Designing a nanobody against ribonuclease VapC

The target is ribonuclease VapC from Pleomorphomonadaceae: MIAIDTNVLLRLMVGDEADQARRAKAVVDDALGASSEVVISPIVLAEFVWTLRRSYKLSPRDVAAHLERLLTVPSIRIVDRDVVVTAVADYRRGPADFSDYLIAAYAEREGAHSVFSFDADAVKSGRFHAVP

The starting nanobody, numbered sequentially along its chain: QVQLQESGGGLVQAGGSLRLSCAASEHDIFINGVGWFRQAPGKEREFVAAIVLIDGSTYYADSVKGRFTISRDNAKRTQYLQMSSLKPEDTAVYYCAAKNLLKGLDDPDKYNYWGQGTQVTVSS

Predicted complex (target, then binder):
Amino acid sequence: MIAIDTNVLLRLMVGDEADQARRAKAVVDDALGASSEVVISPIVLAEFVWTLRRSYKLSPRDVAAHLERLLTVPSIRIVDRDVVVTAVADYRRGPADFSDYLIAAYAEREGAHSVFSFDADAVKSGRFHAVP
Amino acid sequence: QVQLQESGGGLVQAGGSLRLSCAASEHDIFINGVGWFRQAPGKEREFVAAIVLIDGSTYYADSVKGRFTISRDNAKRTQYLQMSSLKPEDTAVYYCAAKNLLKGLDDPDKYNYWGQGTQVTVSS
């Protein structure tokens, strides 16, 4: 079992740094060849989404498709998978950032009745209340 | 590591049909889109068609819409290009390609893996 950070995931998904992409793939292939898992945390996914949106200019729809694909891979273990599944589904259809939907999904799991934000898009999502 | 191999090219008369195939040598969980490009002598490689693996969405160049159909068999790691109503201007080397990121499905610089190409010649 191994875990990967955001930059390793980016090299695997983007592939624009050929040497680093090759080295990252070798690490993952070695783990998979040993019938092991690759662990990805929600923090890594939030940073990954932010980078794809800001640096690579992917649309929210395309980012959601990438997240959905990662969730379907049996050898990829997503930490707090149920929270991430909820956040991805909301992100696909809503105006807020992915990290906002992670915040909302974690708050729901903890039994919070209200989540407050200064962000207008978070409030428009229906998951957050505006700070008065 | 992933190697793509095209097949099905050849000589065909105008109005005819061909089916191109492209098989990947191994499974790659980070490939999310596959496509076809073509290059005529003295011209730049141009986009023909692409398919997104997660949802099967298809995209076509205007010059081939209604005549060409891209499809994918995920279990066989094989994509197909069904070409119908072929014209002499479709004469080119056809390349299959695969990409990790879904941005720029029509941009050859955004593709990570390429086949060697297969010649399609349409005679009048």

All structures and changes in binding described here are computed predictions, not measurements.

Problem 1. The starting design is the first reference, and its CDR2 residue I54 rests against target R69. What does I54F do? Solution. The variant underperforms in silico. F54 only grazes target E68, the contact with R69 is gone, and binder L102 slips off target D62. The rigid ring probably fits this helical surface less well than a branched aliphatic side chain.

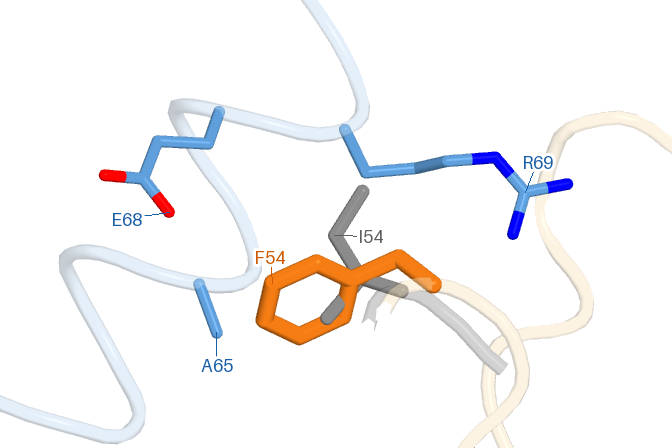
I54F beside target A65, E68 and R69, with the old side chain in gray, the new one in orange and target residues in blue. Only one of the repeated predictions is pictured each time, with dashes for its possible hydrogen bonds; some don't hold up in repeat predictions, and the text doesn't count them.

Problem 2. In CDR3, N112 just brushes target V14. Does adding a negative charge through N112D matter? Solution. Predicted binding is essentially unchanged, and the reference stays. D112 is equally peripheral, which may be why its charge counts for little. Elsewhere, binder N32 gains contact with target R69, while binder K103 packs less against target K57.

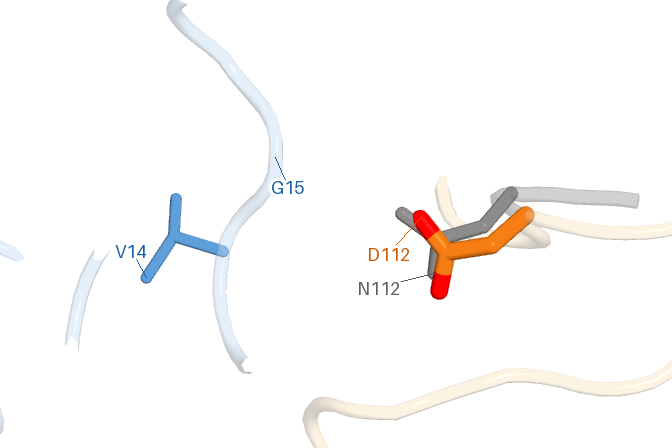
N112D near target V14 and G15.

Problem 3. L53 in CDR2 skims target R69. L102 in CDR3 lies against target D62 and H66, with a backbone hydrogen bond to H66. How does L53Y+L102T fare? Solution. The predicted loss is large. The variant cannot be placed reliably on the target, so its contacts offer no explanation. Tyrosine might crowd CDR2, or threonine might cover the helix poorly, but the effects cannot be separated.

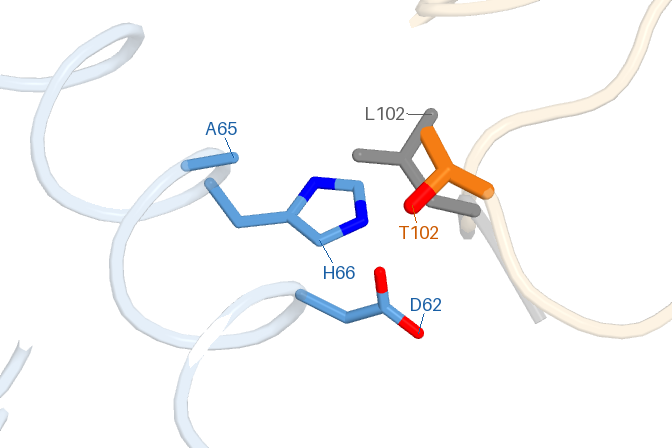
L102T with target D62, A65 and H66.

Problem 4. F30 in CDR1 touches target L12 and M13, while L101 in CDR3 touches target L58 and H66. What follows from F30H+L101Y? Solution. This is a far poorer predicted binder, with no dependable binding orientation. Both mutations bring polar groups to largely hydrophobic contacts, a plausible cost, though neither can be singled out.

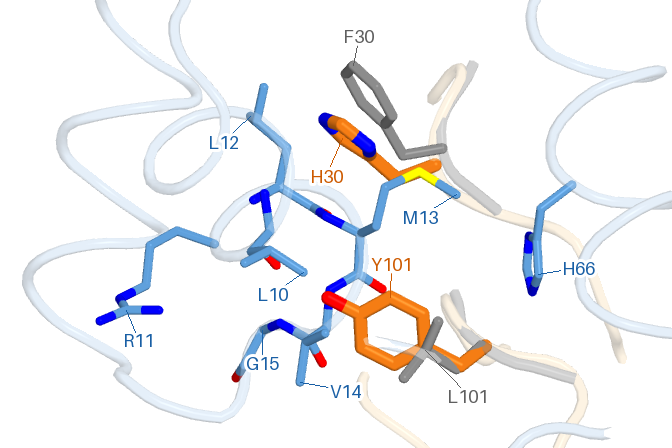
L101Y and F30H, laid onto the reference pose, with target L10 through G15 and H66.

Problem 5. I29 in CDR1 contacts target V73 and I76, and binder I54 sits against target R69. What happens with I29W+I54V? Solution. The variant outperforms in silico and becomes the reference, carrying both mutations forward. W29 lies against target V73 and P74, and its backbone hydrogen-bonds to target R69. V54 meets target A65, E68 and R69. A broad ring may suit the nonpolar loop and a compact side chain the helix, but the credit belongs to the pair.

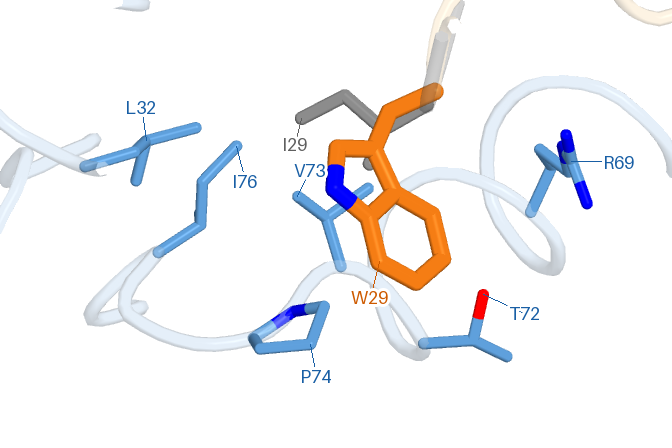
I29W among target L32, R69, T72, V73, P74 and I76.

Problem 6. In this reference, binder L101 nestles among target V14, Y56, L58 and H66. How does L101F compare? Solution. It is predicted to bind more weakly. F101 keeps those neighbors and reaches target L52, and binder N32 picks up target R69. However, binder K103 loses its hydrogen bond to the backbone of target K57. The larger ring may displace the loop, so more contact need not mean a better fit.

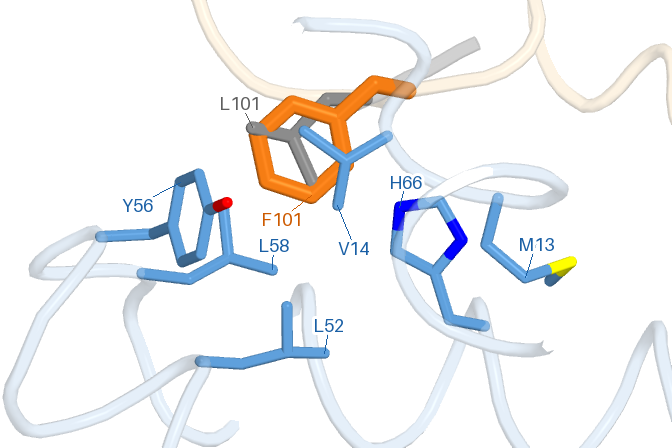
L101F with target M13, V14, L52, Y56, L58 and H66.

Problem 7. Binder F30 now contacts target L12, M13 and V28. What is the effect of F30W? Solution. Predicted binding is improved, and W30 joins the reference. It retains those contacts and extends to target K25. The larger indole probably covers more of this hydrophobic patch, helped by the nonpolar stretch of the lysine side chain.

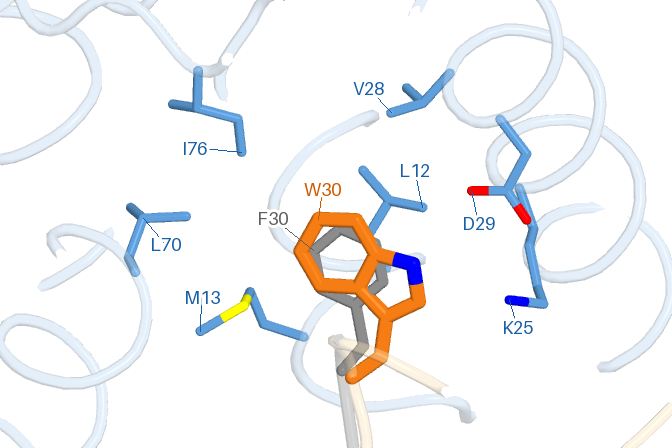
F30W with target L12, M13, K25, V28, D29, L70 and I76.

Problem 8. Y59 in CDR2 makes glancing contact with target R61. Does removing its hydroxyl through Y59F change anything? Solution. The variant performs about equally in silico, so Y59 stays. F59 has no persistent contact with the target, suggesting that the hydroxyl contributes little.

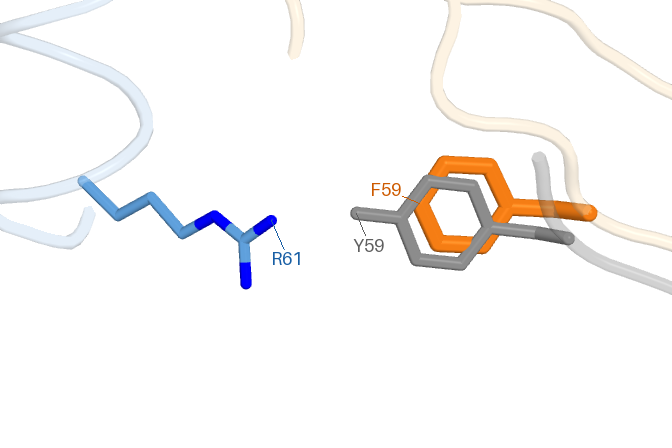
Y59F near target R61.

Problem 9. Binder V54 meets target A65, E68 and R69. Binder L102 lies against target D62 and H66 and bonds to H66 through its backbone. What does V54A+L102H bring? Solution. Predicted binding is sharply reduced. A54 only skims R69, while H102 keeps its neighbors but loses the hydrogen bond. A salt bridge between binder D55 and target R92 also disappears. New contacts from binder N100 to target V14 and binder N112 to target G15 do not compensate. Either mutation could loosen the hold on the helix.

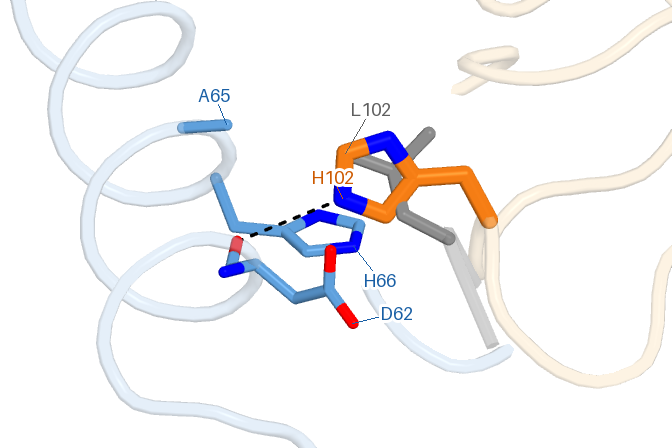
L102H with target D62, A65 and H66.

Problem 10. D55 in CDR2 forms that salt bridge with target R92, and binder L102 still rests on target D62 and H66. Where does D55W+L102T lead? Solution. It underperforms badly in silico. W55 spreads over target R61, A64, A65, E68 and R92 and hydrogen-bonds to E68. T102 keeps the backbone bond to H66 and bonds to D62, and binder N100 reaches target V14. Yet the salt bridge, the leucine's packing and the backbone bond from binder I31 to target R69 all vanish. These probably outweigh the additions, though the blame cannot be divided.

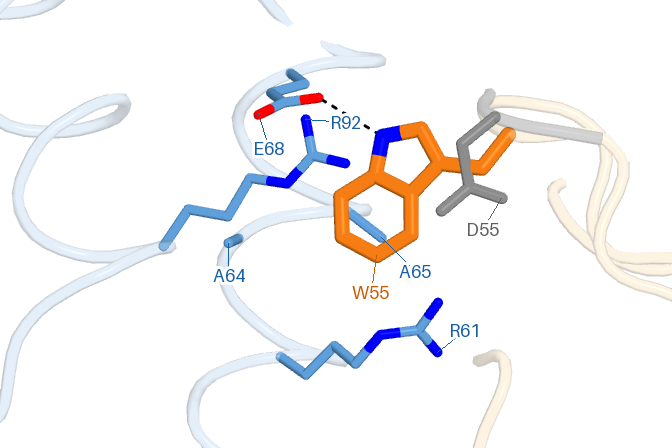
D55W with target R61, A64, A65, E68 and R92.

Problem 11. Binder W29 covers target V73 and P74, and binder L101 sits among target V14, Y56, L58 and H66. What comes of W29E+L101Q? Solution. The variant is predicted to bind much more weakly, and no trustworthy arrangement of the complex emerges. Charged and polar groups are costly to bury against nonpolar surfaces, so either mutation, or both, could be responsible.

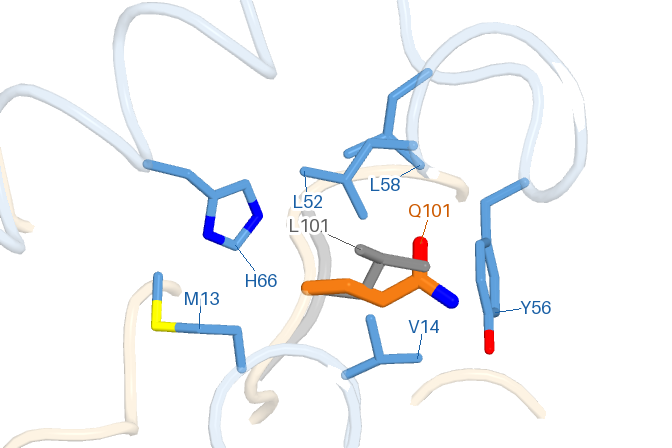
L101Q with target M13, V14, L52, Y56, L58 and H66.

Problem 12. Binder Y59 grazes target R61. K103 in CDR3 lies along target K57 and L58 and hydrogen-bonds to the K57 backbone. How does Y59L+K103R perform? Solution. Predicted binding holds about level, and neither mutation is kept. L59 makes no lasting target contact. R103 stays against L58 and bonds to the backbone of target Y56 instead. Either long, basic side chain seems able to serve this stretch of backbone.

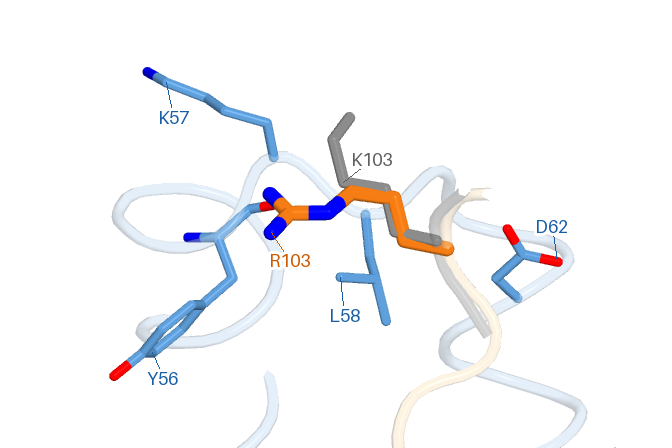
K103R with target Y56, K57, L58 and D62.

Problem 13. Binder L102 touches target D62 and H66, with its backbone bonded to H66. What does L102V do alone? Solution. It is a poorer predicted binder, although V102 preserves those interactions. Binder V54 loses touch with target E68, while binder N100 and N112 gain contacts with target V14 and G15, respectively. The shorter side chain may shift how the nanobody sits. A preference for leucine would also fit the earlier threonine and histidine variants.

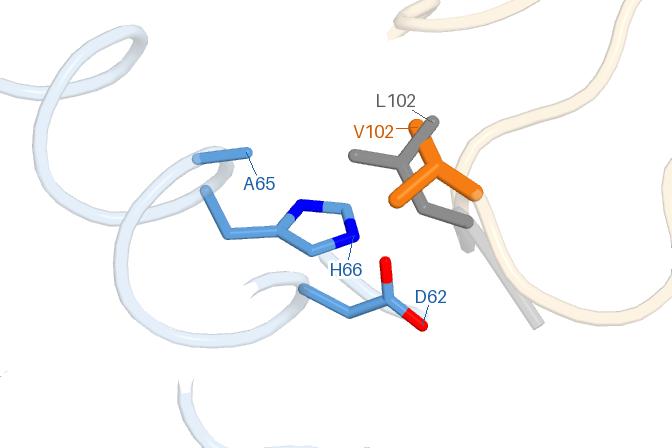
L102V with target D62, A65 and H66.

Problem 14. I31 in CDR1 hydrogen-bonds to target R69 through its backbone. Does the side-chain swap I31Y matter? Solution. The result is a predicted loss. Y31 keeps the same bond, so the contacts do not explain it. An effect on the loop's own shape is possible.

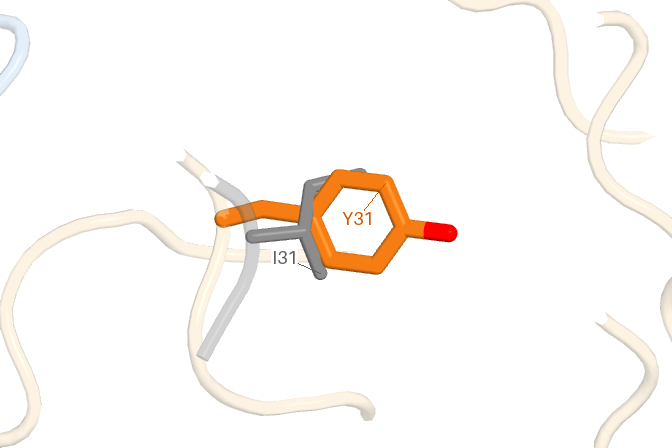
I31Y, with no target residue close enough to be drawn.

Problem 15. In CDR2, L53 lightly touches target R69 and S57 hydrogen-bonds to target R61. What results from L53V+S57A? Solution. The variant is predicted to bind more tightly and becomes the reference. V53 still only brushes R69, and A57 remains near R61 without the bond, so these contacts do not account for the gain. Binder D55 now pairs with target R61 as well as R92, which may help, but neither mutation is tested alone.

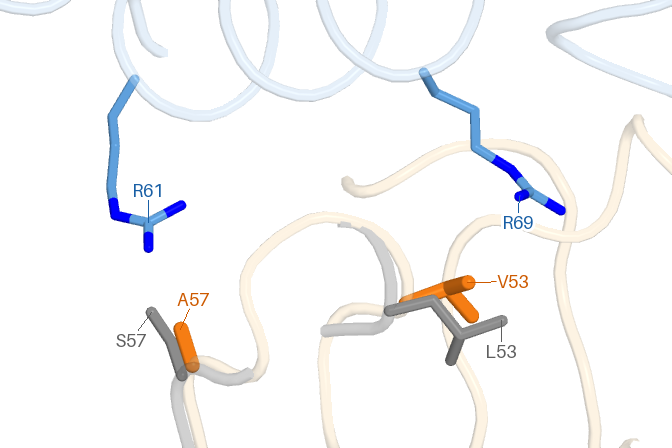
S57A and L53V with target R61 and R69.

The best design overall carries I29W+F30W+L53V+I54V+S57A. It far outperforms the starting design in silico, and its interface is predicted with confidence.

Its sequence is: QVQLQESGGGLVQAGGSLRLSCAASEHDWWINGVGWFRQAPGKEREFVAAIVVVDGATYYADSVKGRFTISRDNAKRTQYLQMSSLKPEDTAVYYCAAKNLLKGLDDPDKYNYWGQGTQVTVSS

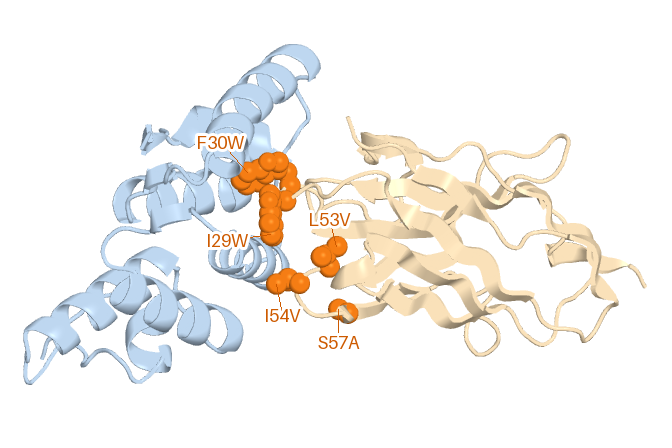
The final complex, with the target in pale blue, the binder in pale orange and side chains that differ from the start as orange spheres.

What does this target want from a binder? In CDR1, the predictions favor large aromatic side chains. Binder W30, the clearest single improvement, covers target L12, M13, K25, V28 and I76 and hydrogen-bonds to target D29. Binder W29, supported only as part of a pair, covers target V73 and P74. Around them, binder D28 forms a salt bridge with target K25, the CDR1 backbone bonds to target R69, and binder N32 rests on target H66.

In CDR2, they favor a compact, branched side chain at 54 against target A65, E68 and R69, together with the V53 and A57 pair. The acidic binder D55 suits target R61 and R92, despite the like charge of target E68 nearby.

In CDR3, they favor leucine at both 101, against target V14, Y56 and L58, and 102, against target D62 and H66. Binder N100 bonds to the backbone of target L12, and lysine or arginine at 103 reaches the backbone around target K57. Binder positions 59 and 112 tolerate the changes tried.

The predictions argue against phenylalanine at binder positions 54 and 101, tyrosine at 31 and valine at 102. Polar replacements at 29, 30, 101 and 102 also look best avoided, although that evidence comes only from paired mutations.